Engineer: The target is a NifU-like protein from Tenacibaculum.

Target sequence: MSVETQSKVEKALEEIRPFLISDGGNIKLLSVENNIVKVQLEGACSGCSVNQMTLKNGVEATIKRHAPEIEEVINVA

Starting nanobody, numbered sequentially along the chain: QVQLVESGGALVQPGGSLRLSCAASGFLDDIHIDRWYRQAPGKEREWVAGMLAVIDKTSYEDSVKGRFTISRDDARNTVYLQMNSLKPEDTAVYYCNVRDDDEYWGQGTQVTVSS

Structure prediction before any mutation:
């Protein structure tokens, strides 16, 4: 795992976190391994199936913007 | 290249309302982040509100929550800041900011809240 890659992923999550916190949610970084990021969406949106794909896609796009080497972002329920 | 032009700044009385506009020229991808910042005289530029349109989420700095609303008109490629219940401490130059692969800033629009 690259320290630079993890730092970029953390920066991406800090950009997204304000949008989640305002609705009573959050996002937790679980791991960055082999260019795969695992996250956990928490709070008000964790059980909302209507918004989970939209949230996952937006999170993944933001992470890849900061760390283009990331191949996949997985939300672990 | 994206260019941002803010408008709508004015002199208003305390308790008044004002709507700022930020028109973008050029292409913005679906995952761009729209933000408003402000800078009061003698202070650092501070974040006010943000919108991540792809997930339809907004966020606000605590002092403006409940009074300010960020919104977007995709057809006009324009983001707005509706400011209600304005206070003298809201006096500042307001800047539009957009982030996609790059970061873009507008020139600023002056809001003055004074009796």

Analyst: Every structure and binding effect we discuss is computed rather than measured.

Engineer: The first trial is S59→A/R99→K, in the binder's CDR2 and CDR3. What happens?

Analyst: It ranks higher than the start and becomes the incumbent. The starting nanobody has no reliable placement, whereas now A59 rests against target F19 and K99 forms a salt bridge with target E15. Either swap could be responsible.

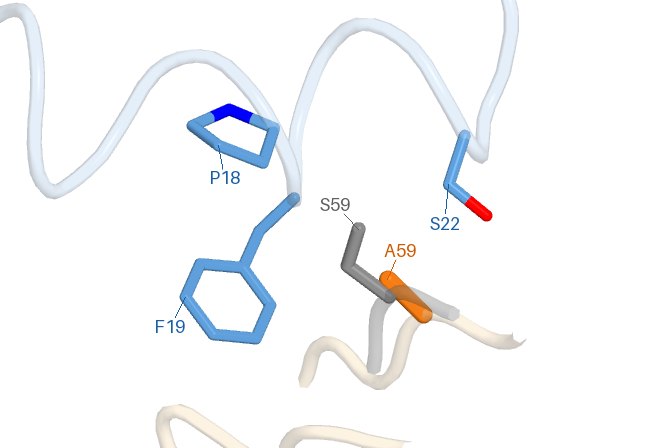
S59→A near target P18, F19 and S22, with the old side chain gray, the new one orange and target residues blue. Only one of the repeated predictions is pictured each time, with dashes for its possible hydrogen bonds; a bond that most other predictions lack is treated as absent in the text.

Engineer: What about D29→N/T58→L?

Analyst: The predicted effect is neutral, so the incumbent stays. Removing the charge at CDR1 position 29 costs a salt bridge to target R65, while position 58 only grazes target F19 and S22 with either side chain. Other contacts shift, including a new backbone hydrogen bond between binder D100 and target R65, which may compensate.

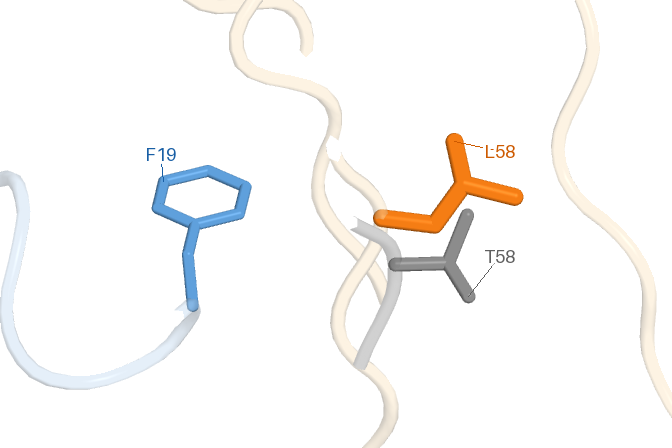
T58→L beside target F19.

Engineer: And G50→Y/K57→T, both in CDR2?

Analyst: That ranks far lower, and the model cannot place the binder with confidence. In the incumbent, K57 lies against target F19 and pairs with target D23, a salt bridge threonine cannot make. G50 sits at the edge of F19, where a tyrosine may not fit.

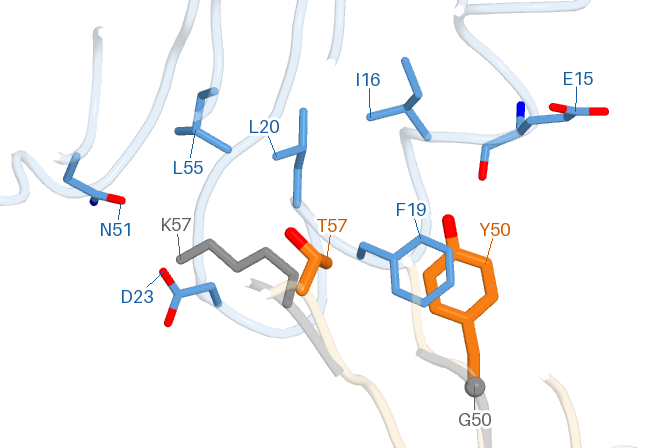
G50→Y/K57→T laid onto the earlier design's pose, near target E15, F19 and D23.

Engineer: How does L52→V/A59→N do?

Analyst: The predicted effect is strongly negative, with no dependable pose. Both original residues touch target F19. Valine has less reach and asparagine is larger and more polar than alanine, so either might spoil the nonpolar fit around that ring.

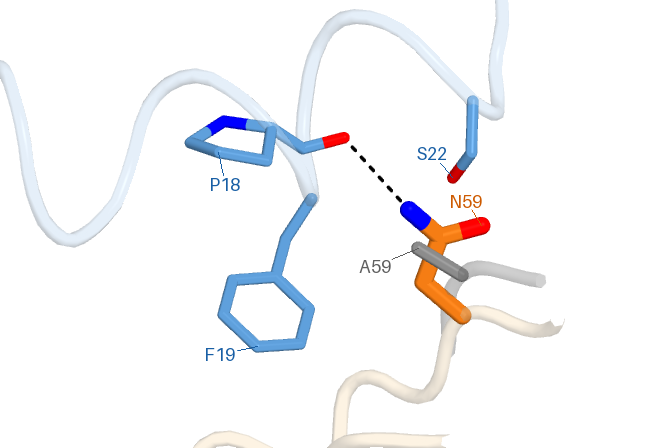
A59→N near target P18, F19 and S22.

Engineer: Next is I31→S/H32→Y/I55→T.

Analyst: It ranks lower, and its placement is uncertain. In the incumbent, I31 meets target A61 and R65, I55 meets target L55 and G58, and H32 just brushes R65. Trading two isoleucines for small polar residues plausibly gives up hydrophobic contact, though the tyrosine may also contribute.

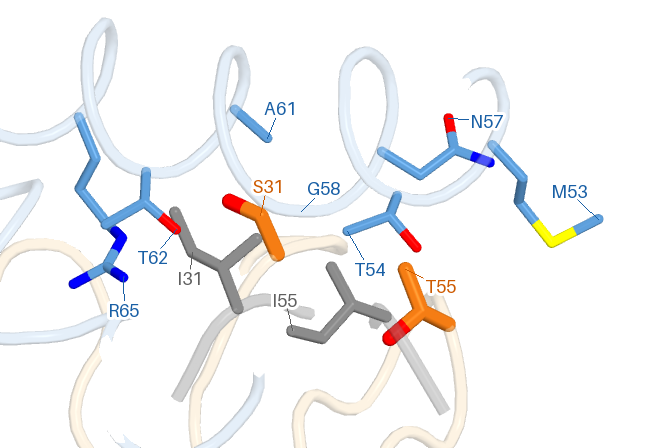
I31→S and I55→T near target T54, G58, A61 and R65.

Engineer: What does I55→V/A59→Y give?

Analyst: A far lower rank, again without a trustworthy pose. Valine trims the side chain that reaches target L55 and G58, and tyrosine puts a large ring where only a methyl meets target F19. Crowding there is a possible cause.

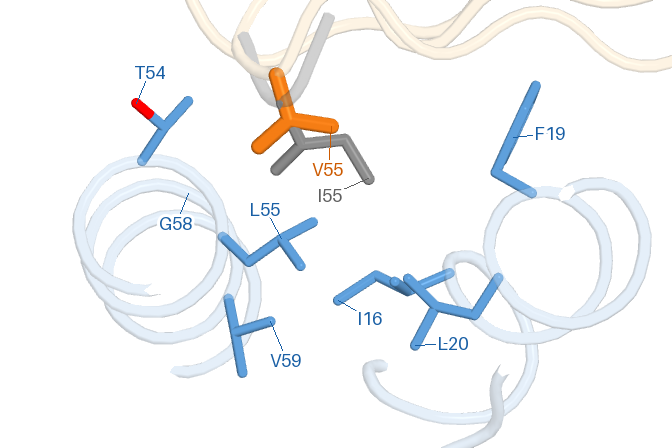
I55→V laid onto the earlier design's pose, near target T54, L55 and G58.

Engineer: Now a single swap, K99→E.

Analyst: The predicted effect is strongly positive, and this becomes the incumbent. The local contacts don't explain it, since a salt bridge with target E15 gives way to two negative charges close together. CDR1 rearranges, however. Binder D30 takes over the salt bridge and backbone hydrogen bond to target R65 from D29 and I31, and binder H32 hydrogen-bonds to E15. The benefit may come from that new seating.

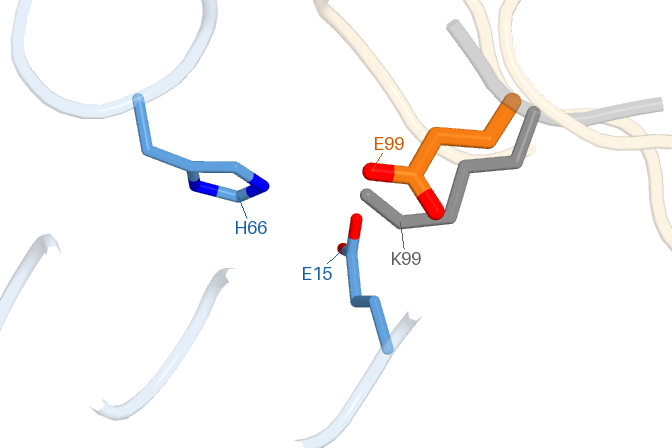
K99→E near target E15 and H66.

Engineer: What follows from H32→L/A53→V?

Analyst: The design ranks higher, and both swaps carry forward. L32 gives up the hydrogen bond to target E15 but keeps contact with target T62 and R65, whose carbon atoms may suit leucine. Position 53 has no consistent target contact before or after. Elsewhere, binder R35 gains a salt bridge to E15 and binder E99 a hydrogen bond to target H66, so the cause may be partly indirect.

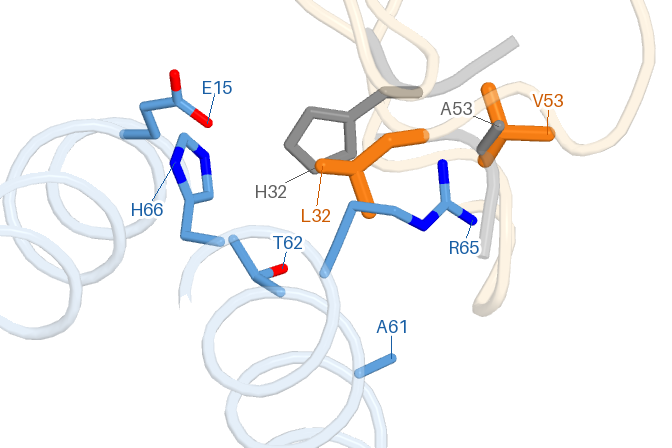
H32→L/A53→V with target E15, T62, R65 and H66.

Engineer: Then I33→L/L52→W/D100→E, one in each CDR?

Analyst: Its predicted effect is positive, making it the new incumbent. L52 already touches target I16, F19 and G58. Tryptophan extends that to target L55 and V59, which suits a broad nonpolar patch, and adds a hydrogen bond to target T62. Binder I55 loses its contacts with that patch, while binder K57 gains a hydrogen bond to target S49.

L33 keeps isoleucine's contacts with target E15 and F19, and E100 loses aspartate's backbone hydrogen bond to target R65. Tryptophan looks the likeliest contributor, but it isn't tested alone.

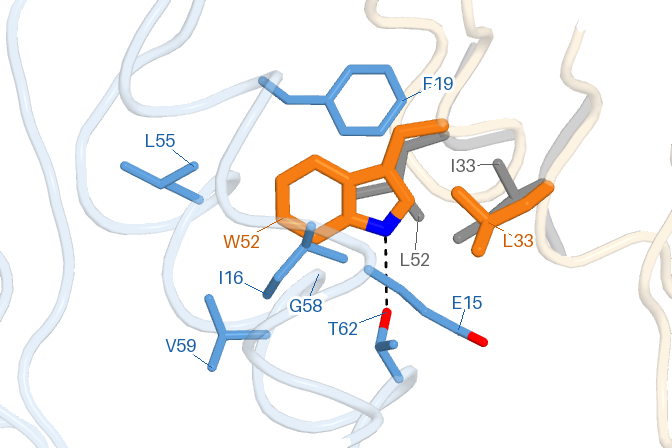
I33→L and L52→W among target E15, I16, F19, L55, G58, V59 and T62.

Engineer: How about L32→H/A59→S/E99→R?

Analyst: Restoring those starting residues ranks far lower, although the contacts look attractive. H32 hydrogen-bonds to target T62, S59 still touches target F19, and R99 forms a salt bridge with target E15. R99 also approaches the positive target K11, which may cost something. The drop agrees with the earlier preference for glutamate over a basic residue, though all three swaps could contribute.

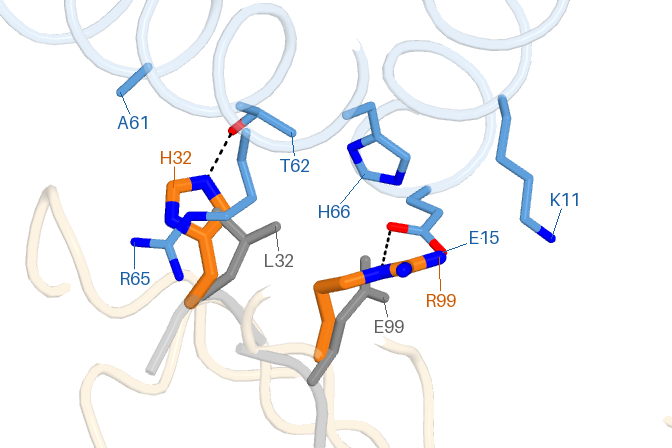
L32→H and E99→R near target K11, E15, T62, R65 and H66.

Engineer: And R35→H/W52→Y?

Analyst: Here the predicted effect is strongly negative, and the pose becomes unreliable. Binder R35 is only marginally in contact with target E15 in this incumbent, whereas W52 spans the nonpolar patch. I suspect tyrosine cannot reproduce that coverage, although losing arginine's charge might matter too.

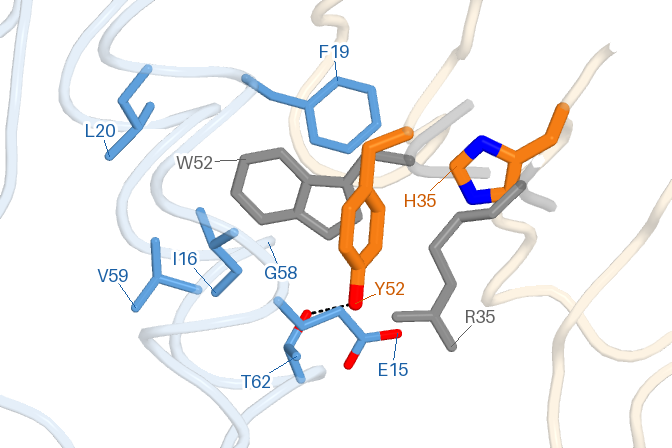
R35→H/W52→Y near target E15, I16, F19, V59 and T62.

Engineer: What comes of D30→K/L33→A in CDR1?

Analyst: It ranks far below the incumbent. Alanine loses leucine's contacts with target E15 and F19, probably leaving a gap. K30 keeps the backbone hydrogen bond to target R65 but brings a positive charge near that arginine. A new hydrogen bond from binder K65 to the backbone of target S22 doesn't make up the difference.

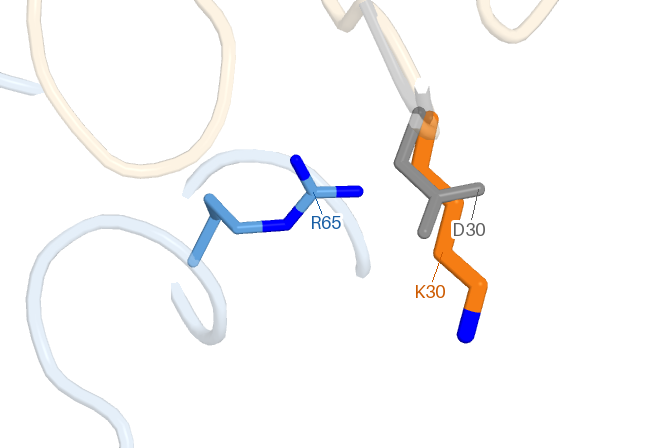
D30→K beside target R65.

Engineer: Suppose we take D30→Y/D101→G.

Analyst: The predicted effect is negative. Y30 leans against target R65 in place of the backbone hydrogen bond, and glycine removes D101's salt bridge to the same arginine. Binder E100 picks up both kinds of bond, so the contacts only partly explain the decline. The original acidic arrangement may simply fit better.

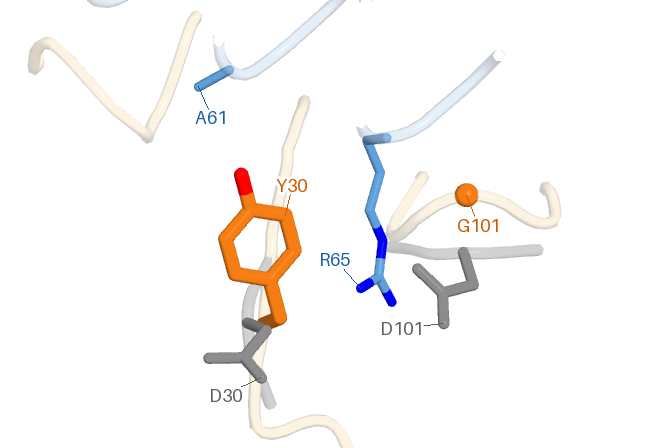
D30→Y/D101→G near target A61 and R65.

Engineer: Where does L32→F/L33→I land?

Analyst: Far lower in rank. F32 touches target A61 and R65 but no longer T62, and binder E99 trades its hydrogen bond to target H66 for a salt bridge with R65. I33 keeps the same partners as leucine and appears in earlier incumbents. That makes me suspect the ring at 32 disturbs the fit, without clearing isoleucine.

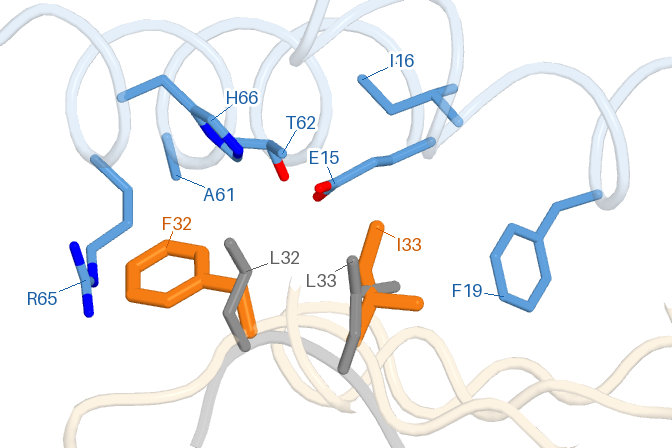
L32→F/L33→I near target E15, F19, A61, T62 and R65.

Engineer: What about W52→F/T58→P/E99→Y?

Analyst: This has a large negative predicted effect. F52 retains target I16, F19 and G58 but loses L55, V59 and the hydrogen bond to T62. P58 stays peripheral, though proline may reshape the backbone, and binder K57 loses contact with F19. Y99 keeps a hydrogen bond to target H66 and removes the like-charge pairing with target E15, yet that doesn't rescue the combination.

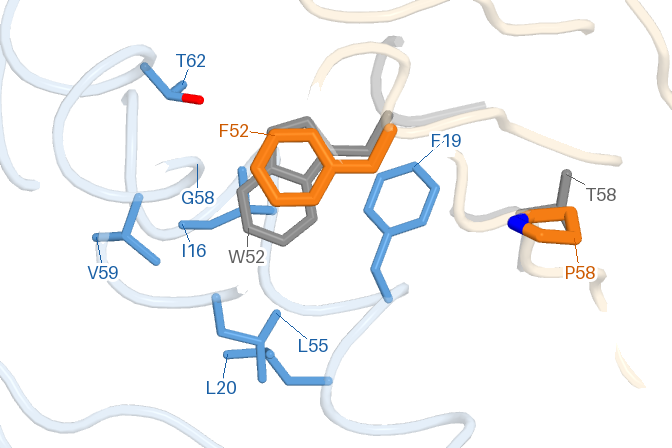
W52→F and T58→P near target I16, F19, L55, V59 and T62.

Engineer: And L32→Y/G50→L/D101→G?

Analyst: It ranks far lower. Y32 keeps leucine's partners, and L50 adds contact with target P18 and F19, but the salt bridge from binder D101 to target R65 disappears, as does binder E99's hydrogen bond to target H66. Those losses, or bulk at 32 and 50, could account for it.

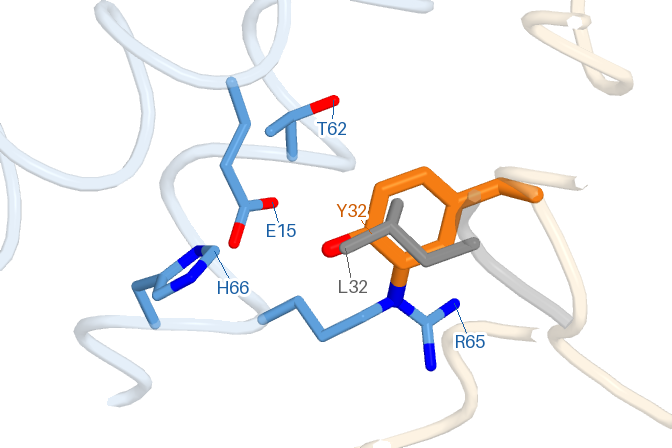
L32→Y near target E15, T62, R65 and H66.

Engineer: Which design is best overall?

Analyst: The incumbent from the ninth trial, which differs from the start by H32→L/I33→L/L52→W/A53→V/S59→A/R99→E/D100→E. It ranks far higher than the start, and its predicted interface is confident.

Final sequence: QVQLVESGGALVQPGGSLRLSCAASGFLDDILLDRWYRQAPGKEREWVAGMWVVIDKTAYEDSVKGRFTISRDDARNTVYLQMNSLKPEDTAVYYCNVEEDDEYWGQGTQVTVSS

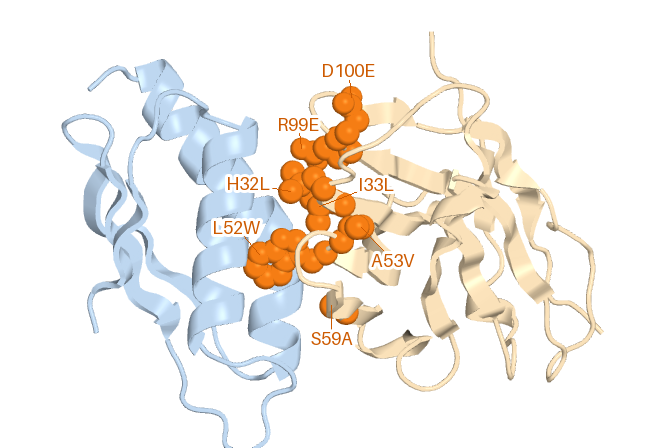
The whole final complex, with the target pale blue, the binder pale orange and side chains that differ from the start as orange spheres.

Engineer: So what does this target want from a binder?

Analyst: The predictions favor nonpolar coverage of a mostly helical face around target F19. Binder W52 covers target I16, F19, L55, G58 and V59 and hydrogen-bonds to T62. Binder L33 and the small A59 also meet F19, with framework W47 against target P18, I55 against target T54, and L32 against target T62 and R65.

Around that core, they favor binder K57 reaching target D23 and S49, and acidic residues toward target R65 and H66: D101 for a salt bridge, D30 for a backbone hydrogen bond, and E99 for a hydrogen bond to the histidine. Only at 99 is a preference isolated, with glutamate ranking far above lysine despite nearby target E15.

More tentatively, since these swaps come in combinations, the predictions argue against smaller rings at 52, aromatics at 32, bulk at 50 or 59, alanine at 33, and removing the charges at 30, 57 or 101.